Nanobody mutations against a RelE/ParE family toxin

The surface covered by this nanobody ran along the target's N-terminal strand and onto the helices that follow, mixing exposed glutamates with nonpolar side chains. The target was a RelE/ParE family toxin from a type II toxin-antitoxin system of Enterobacterales. All structures and outcomes here were computed predictions, not experimental measurements.

Target sequence: MFELLYHPEAAEEVEDLPGALRGKMARLLDQLEQRGNGLRYPLTRPVRDSLFELRASGSDIARTLFVFQKGKRIYILRCFVKKGDKTPPPEIELALKRLEDMTHG

Starting nanobody (VHH): EVQLVESGGGLVQPGRSLTLSCAASGFTVSFFVMGWYRQAPGKQRELVAAIQSNTPYYADSVKGRFTISRDNAKNSIYLQMNSLRPEDTALYYCARLLRPYDTEGAVWGQGTQVTVSS

Predicted complex (target, then binder):
């Protein structure tokens, strides 16, 4: 079992997802907590550098950006909804900035 | 919408145990840091315990006596209080926190009274 550590703003972003997407994302986050790096494509995929994303599909696609850390820890950094497949670079940059906040820079 | 409802407080003798419960609604407890704070009359509210994911945090005064836990299926947290002392007498609050040890942005319940007296 892994330990999910939410950046405070990411916790709010997941909570604010539209109902069906929030439910799907909550189930994926539970699976990530249980399986960690054992949860594989297509549910997780690499994005850039150490960053990965969980994908919850519905009328839109909800995405949660996260990184694996030592000691079976996973930092949950950003959650957003975007049509299309590609993770926008500004979302990546925000997630990386939040990672710095959680690791003290 | 967001609500925290504490229960399980009461009057107990020193050395006894109580379990406090906090039922959350309007949000998912596993996404947040959850905690217990307490406030004795005339004192500031102080941390008792917090839980972030599966990692508990405790005030020094309660380590080894109190245990925080979370039940995601019931969307609730609990505080098991063993070996209660008169100095544990306080109004106990459930809290949704942004970080352990930090009350900025916290959401509070109304509290449940714990009184430890002979």
């Amino acid at each position: 079992m892994f330990e999910l550590l939410y950046h405070p703003e990411a916790a709010e972003e997941v909570e604010d997802l539209p109902g069906a997407l929030r439910g799907k994302m909550a189930r994926l986050l539970d699976q990530l907590e249980q399986r960690g790096n054992g949860l594989r494509y297509p549910l997780t995929r690499p994005v850039r550098d150490s960053l990965f994303e969980l994908r919850a599909s519905g009328s839109d696609i909800a995405r949660t950006l996260f990184v694996f850390q030592k000691g079976k820890r996973i930092y949950i950094l950003r959650c957003f909804v975007k049509k299309g497949d590609k993770t926008p670079p500004p979302e990546i940059e925000l997630a990386l900035k939040r990672l710095e906040d959680m690791t003290h820079g | 919408e967001v609500q925290l409802v504490e229960s399980g407080g009461g009057l107990v003798q020193p050395g006894r145990s109580l379990t406090l419960s906090c039922a959350a609604s309007g949000f998912t407890v596993s996404f947040f840091v959850m905690g217990w704070y307490r406030q004795a009359p005339g004192k500031q509210r102080e941390l008792v315990a917090a839980i972030q994911s599966n990692t508990p945090y405790y005030a020094d005064s309660v380590k080894g006596r109190f245990t925080i836990s979370r039940d995601n299926a019931k969307n609730s947290i609990y505080l098991q209080m063993n070996s209660l002392r008169p100095e544990d007498t306080a109004l106990y609050y459930c809290a949704r926190l942004l970080r352990p040890y930090d009350t900025e942005g916290a959401v509070w319940g109304q509290g449940t009274q714990v009184t430890v007296s002979s």

Numbering is sequential along each chain and follows no antibody scheme. At the start, the binder's CDR1 lay around target Glu15, its CDR2 met the strand at target Glu3 to Leu5, and its CDR3 reached target Pro8 and Glu12. Each step mutated the best design so far, called the incumbent, and was compared with it.

1. Carrying L98R, the binder was predicted to attach more firmly. In CDR3, Leu98 had rested against target Pro8. Arginine kept that contact and added salt bridges to Glu9 and Glu12 on the same helix. Binder Arg99 also settled against Pro8, while binder Arg96 lost its bridge to Glu12. A long, positively tipped side chain probably suited this mix of proline ring and carboxylates. L98R was carried forward.

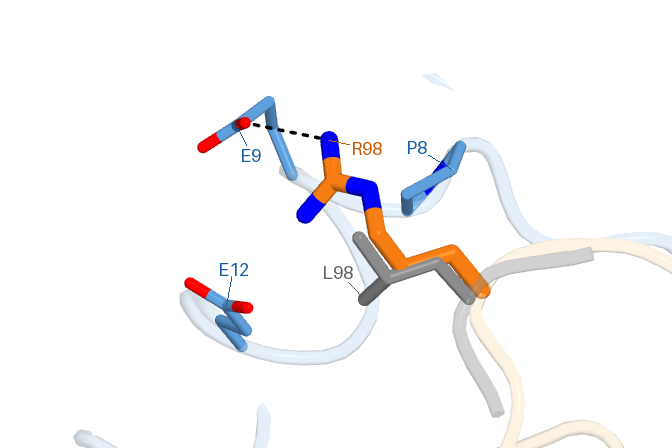
L98R beside target Pro8, Glu9 and Glu12, with the old side chain gray, the new one orange and target residues blue. These views use one predicted model apiece and draw its polar contacts as dashes; the text follows the consensus of the predictions, so the two can differ.

2. Binding was modelled for Q52L, which hurt it badly. Gln52 in CDR2 had lain against Leu5 of the target's strand, but with leucine the binder could not be placed reliably. That contact did not explain the loss, since leucine would ordinarily suit a nonpolar neighbor. Gln52 stayed.

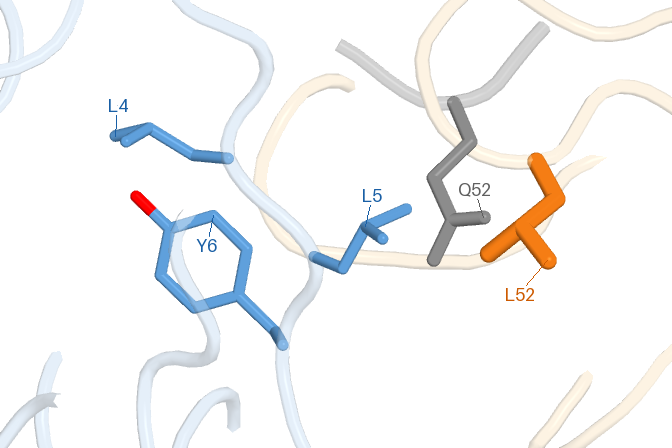
Q52L beside target Leu4, Leu5 and Tyr6.

3. R98W against the incumbent gave the incumbent a large advantage in predicted binding. Binder Arg98 had touched target Pro8 and paired with Glu9 and Glu12, whereas the variant had no dependable binding arrangement. Tryptophan removed the charge and put a rigid ring in place of a flexible chain, and either change could have mattered. Arg98 was retained.

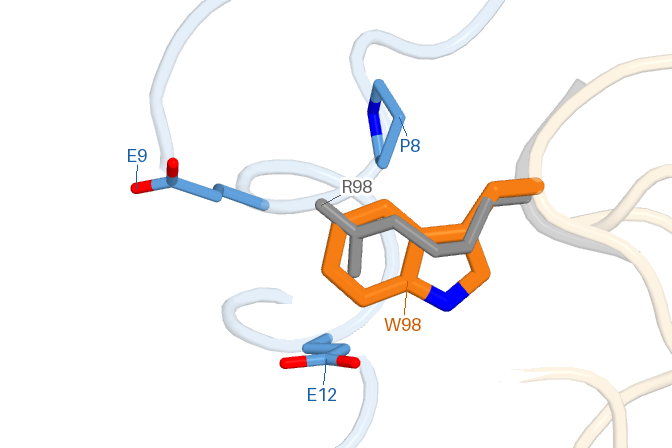
R98W with target Pro8, Glu9 and Glu12.

4. Predicted affinity for R99W improved. Arg99 in CDR3 had contacted target Pro8 and formed a salt bridge with target Asp101. Tryptophan lay against both and also reached target His7 and Met102. Elsewhere, binder Thr28 gained a hydrogen bond to target Arg22, and binder Ser53 and Asn54 gained packing against target Leu5 and Glu3, respectively. Binder Phe32 lost contact with target Glu15, and binder Arg98 lost its bridge to Glu12. The broad ring's coverage apparently outweighed the lost charge pairs, and R99W joined the incumbent.

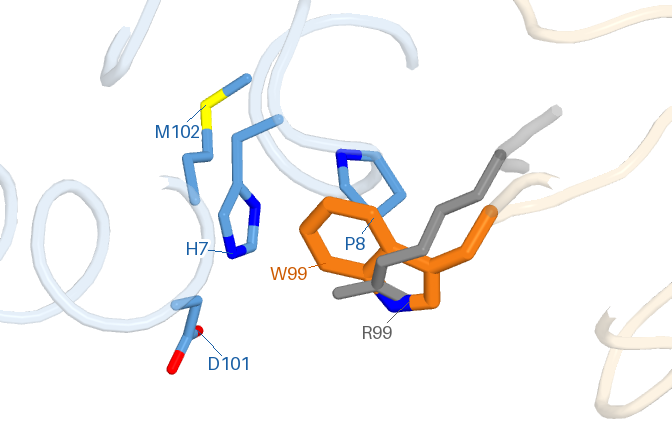
R99W among target His7, Pro8, Asp101 and Met102.

5. For the T28Y variant, computed affinity fell. Thr28 in CDR1 had hydrogen bonded to target Glu15 and Arg22 through its side chain. Tyrosine kept only the backbone bond to Glu15 and leaned against Arg22. Binder Phe31, Phe32 and Arg98 gained contacts with target Leu29, Glu15 and Glu12, respectively, while binder Ser53 lost target Leu5. Threonine's hydroxyl, held close to the backbone, seemed the better fit and was kept.

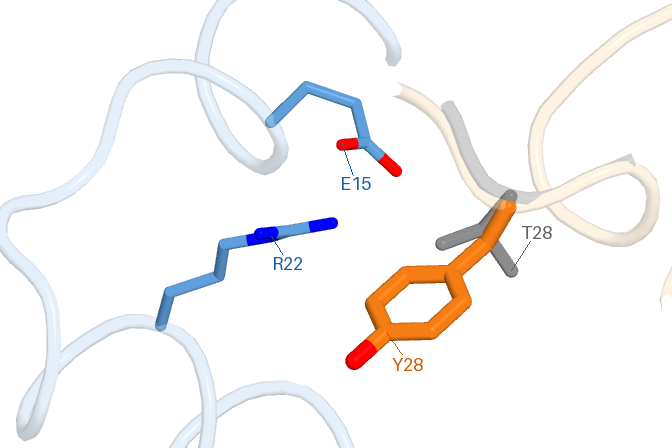
T28Y next to target Glu15 and Arg22.

6. Under F31Y, predicted binding improved. Both rings at this CDR1 position nestled against target Tyr6, Val14 and Glu15. Binder Phe32 regained its contact with Glu15, and binder Ser53 gained a hydrogen bond to target Glu3. The added hydroxyl had no evident partner, so the benefit may have come from a subtle reseating of the binder. F31Y was carried forward.

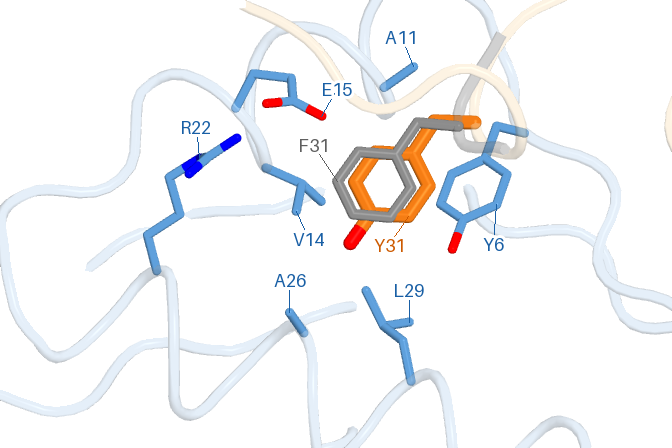
F31Y with target Tyr6, Val14, Glu15 and their neighbors.

7. With S30K, the binder was expected to attach about as firmly as before. Ser30 in CDR1 had only grazed target Tyr6, while lysine formed salt bridges with target Asp30 and Glu33. Such pairs may merely repay the cost of shedding water and immobilizing a flexible side chain. The incumbent stood.

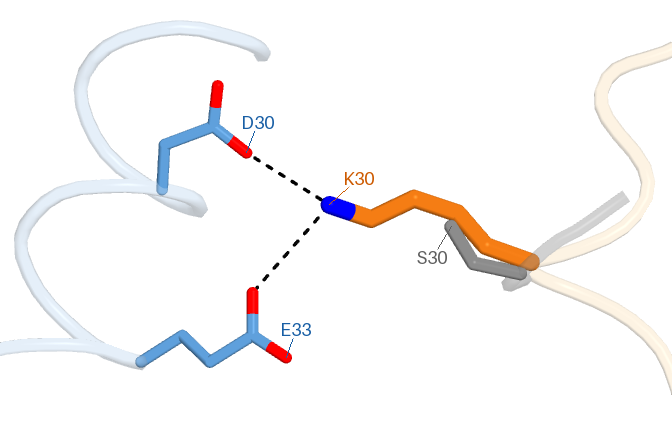
S30K near target Asp30 and Glu33.

8. Binding was computed for F32Y, which weakened it. Phe32 in CDR1 had covered Ala11, Glu12 and Glu15 along the target helix. Tyrosine lost the Glu12 contact, and binder Ser53 lost its hydrogen bond to the backbone of target Leu4. The hydroxyl may have been awkward to accommodate there, and Phe32 remained.

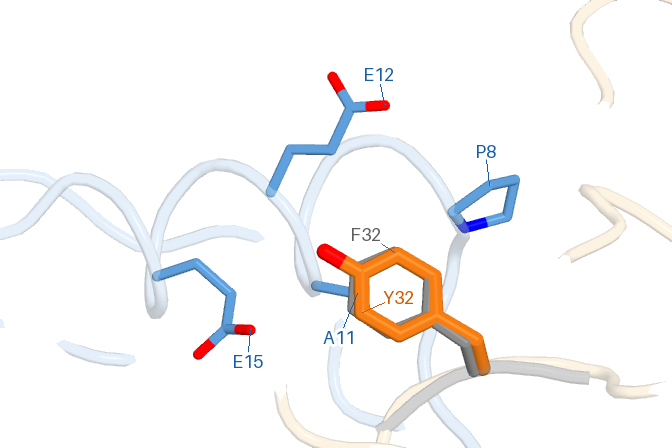
F32Y beside target Pro8, Ala11, Glu12 and Glu15.

9. Between W99L and the incumbent, predicted binding heavily favored the incumbent. Binder Trp99 had spanned target His7, Pro8, Asp101 and Met102, but leucine made no lasting contact. Being hydrophobic was apparently insufficient without the ring's reach and flat face.

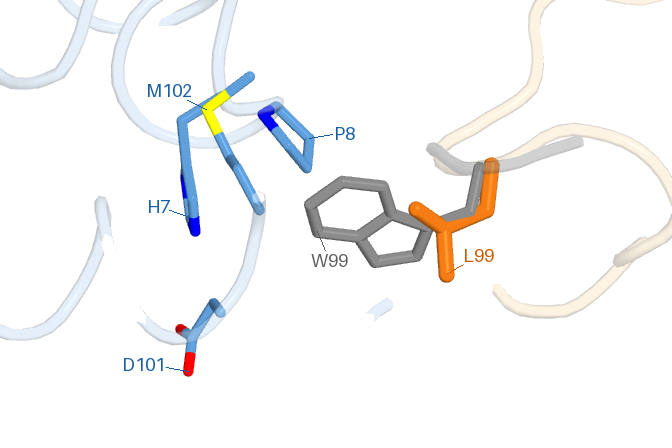
W99L with target His7, Pro8, Asp101 and Met102.

10. Modelled affinity for R96K was essentially unaltered. Arg96 in CDR3 had only brushed target Glu12 in the incumbent, and lysine formed a salt bridge with it. As step 4 also suggested, pairing with this glutamate seemed to count for little. The mutation was not adopted.

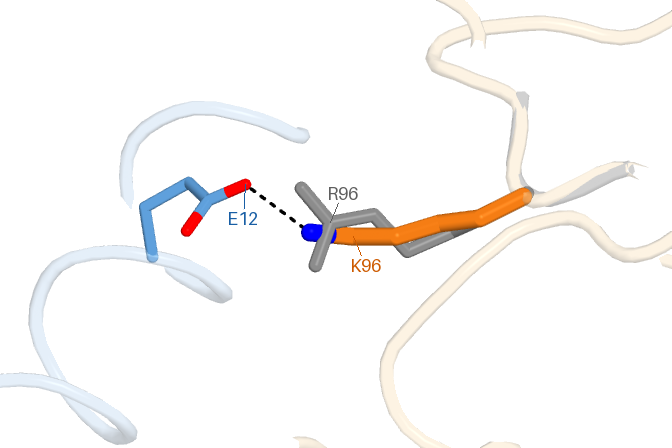
R96K next to target Glu12.

11. For the Y31W variant, predicted affinity stayed about level. Tryptophan kept binder Tyr31's contacts with target Tyr6, Val14 and Glu15, added a hydrogen bond to Tyr6, and extended to target Arg22 and Ala26. The site evidently had room for a larger ring, but the extra contacts brought no clear return, so Tyr31 stayed.

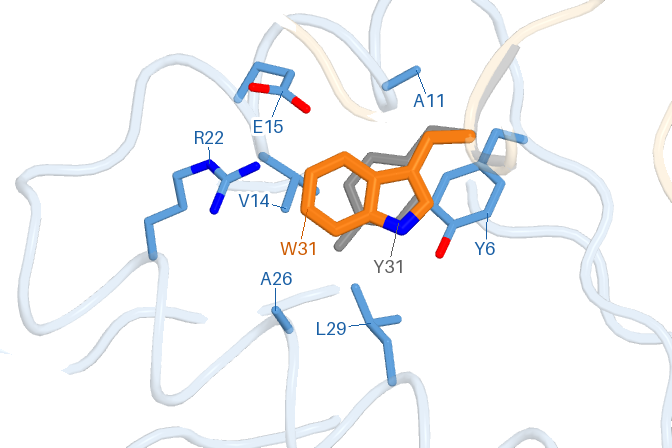
Y31W among target residues including Tyr6, Val14, Glu15, Arg22 and Ala26.

12. Under N54T, computed binding was preserved. Asn54 in CDR2 had rested against target Glu3 and hydrogen bonded to it through the binder backbone. Threonine did both and added a side-chain hydrogen bond. The shared contacts probably mattered more than the choice between these small polar residues. The incumbent kept Asn54.

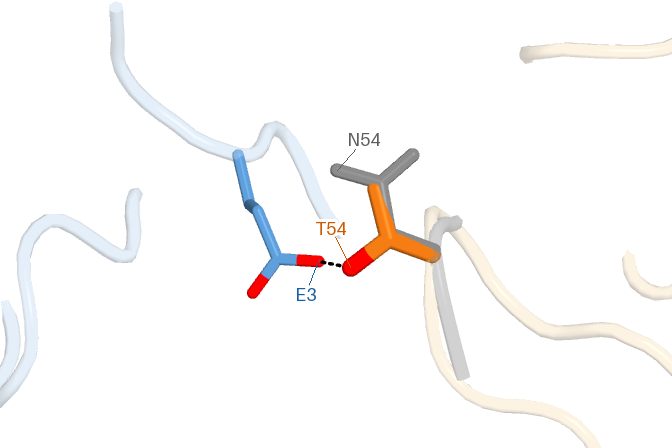
N54T beside target Glu3.

13. Carrying F32W, the binder was predicted to hold on with roughly equal firmness. Like binder Phe32, tryptophan covered target Ala11 and Glu12, but it also reached Pro8 and replaced packing against Glu15 with a hydrogen bond. Binder Thr28 lost its side-chain bond to Glu15, and binder Ser53 lost its bonds to target Glu3 and the Leu4 backbone. Gains and losses plausibly cancelled, and Phe32 was retained.

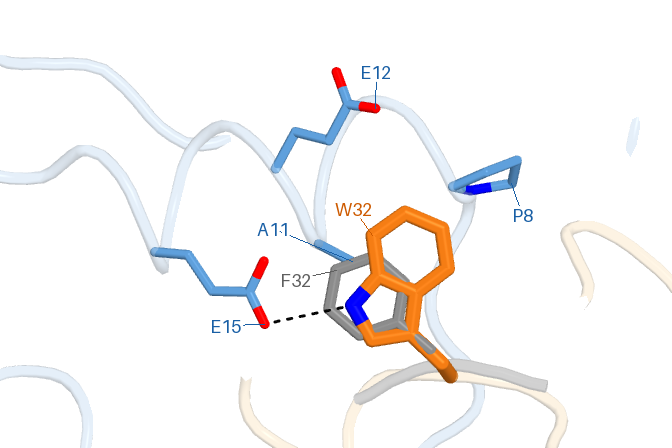
F32W with target Pro8, Ala11, Glu12 and Glu15.

14. Binding was modelled for W99N, which hurt it severely. Asparagine sustained none of binder Trp99's contacts with target His7, Pro8, Asp101 and Met102. A smaller polar residue thus fared like the smaller nonpolar one, again suggesting a need for a large side chain. Trp99 stayed.

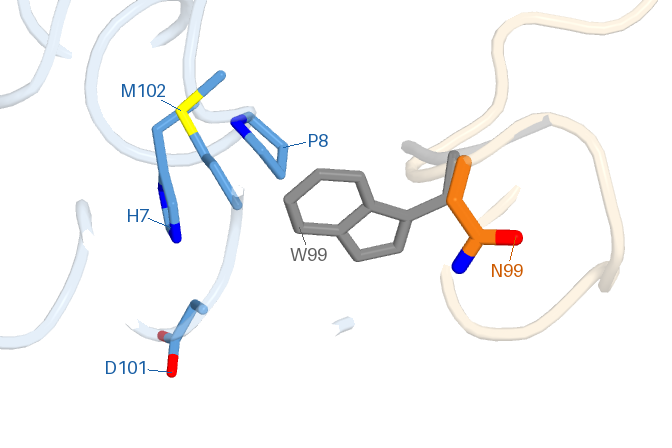
W99N near target His7, Pro8, Asp101 and Met102.

15. S53L versus the incumbent ended with the incumbent far ahead in predicted binding. Ser53 in CDR2 had hydrogen bonded to target Glu3 and the Leu4 backbone, and leucine kept only the packing against Glu3 and Leu5. Binder Asn54 traded its backbone bond to Glu3 for a side-chain one. Since step 13 had lost the serine's bonds without a net penalty, leucine's bulk against the strand probably contributed too.

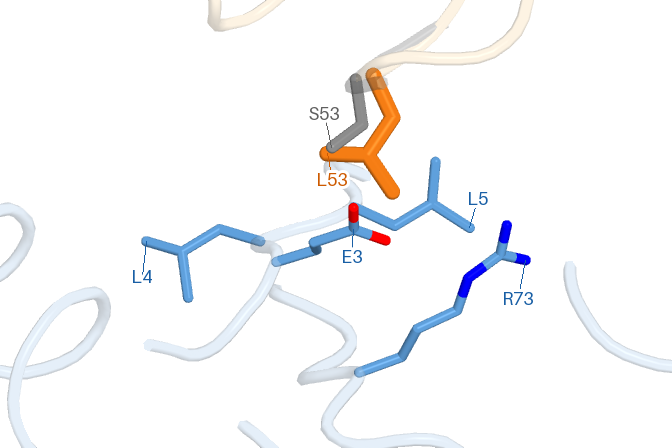
S53L beside target Glu3, Leu4, Leu5 and Arg73.

16. Computed affinity for R98I was severely compromised. Binder Arg98 had lain against target Pro8 and bridged to Glu9, but isoleucine gave no trustworthy placement of the binder. Lost charge was a likely factor. The starting leucine had docked without it, however, so isoleucine's branching near the backbone may also have hurt. Arg98 remained.

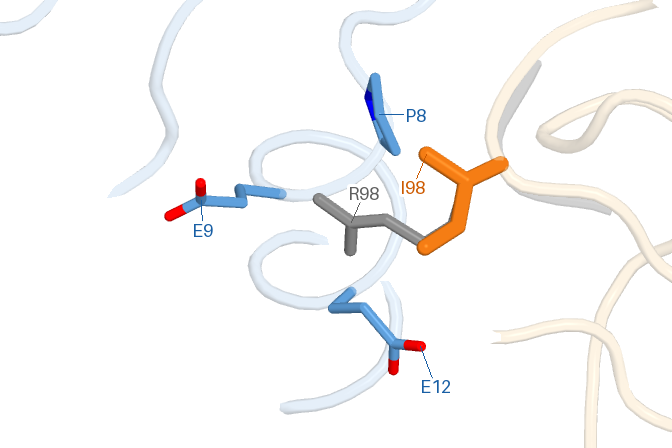
R98I with target Pro8, Glu9 and Glu12.

17. For the T55R variant, predicted affinity fell sharply. Thr55 in CDR2 had made only glancing contact with target Glu3. Arginine ended up near target Arg73, where repulsion between the positive charges was the likely problem. The mutation was dropped.

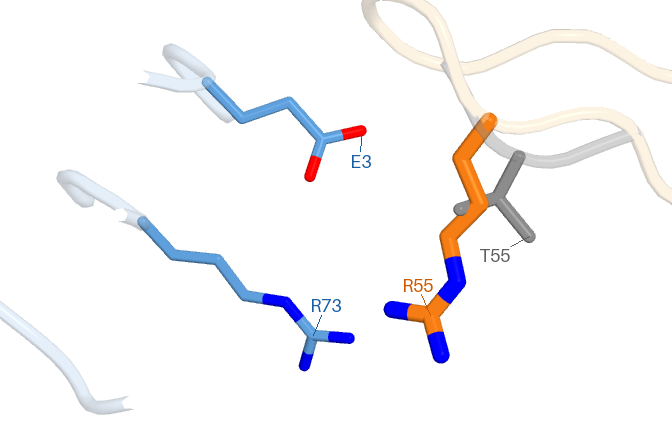
T55R near target Glu3 and Arg73.

The best design overall was the incumbent from step 6, F31Y+L98R+R99W. It was predicted to bind far better than the start, with a confidently modelled interface.

Final sequence: EVQLVESGGGLVQPGRSLTLSCAASGFTVSYFVMGWYRQAPGKQRELVAAIQSNTPYYADSVKGRFTISRDNAKNSIYLQMNSLRPEDTALYYCARLRWPYDTEGAVWGQGTQVTVSS

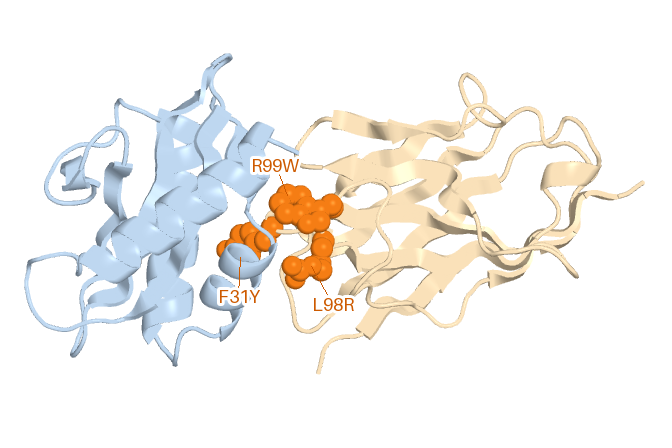
The whole final complex, with the target pale blue, the binder pale orange and the F31Y+L98R+R99W side chains as orange spheres.

Against this target, the predictions favored a CDR3 with Arg98 lying across target Pro8 to reach Glu9, and Trp99 spreading over target His7, Pro8, Asp101 and Met102. In CDR1 they favored Thr28 for hydrogen bonding to target Glu15, with Phe27 alongside, tyrosine or tryptophan at position 31, and phenylalanine or tryptophan at 32. Along the target's strand, they favored binder Gln52 and small polar side chains at 53 to 55.

The predictions argued against leucine at binder positions 52 or 53, tyrosine at 28 or 32, hydrophobic replacements for Arg98, shorter residues at 99, and a positive charge near target Arg73. Extra salt bridges from binder positions 30 and 96 brought no clear predicted gain, so even on this acidic surface, the value of a positive charge depended on where it sat.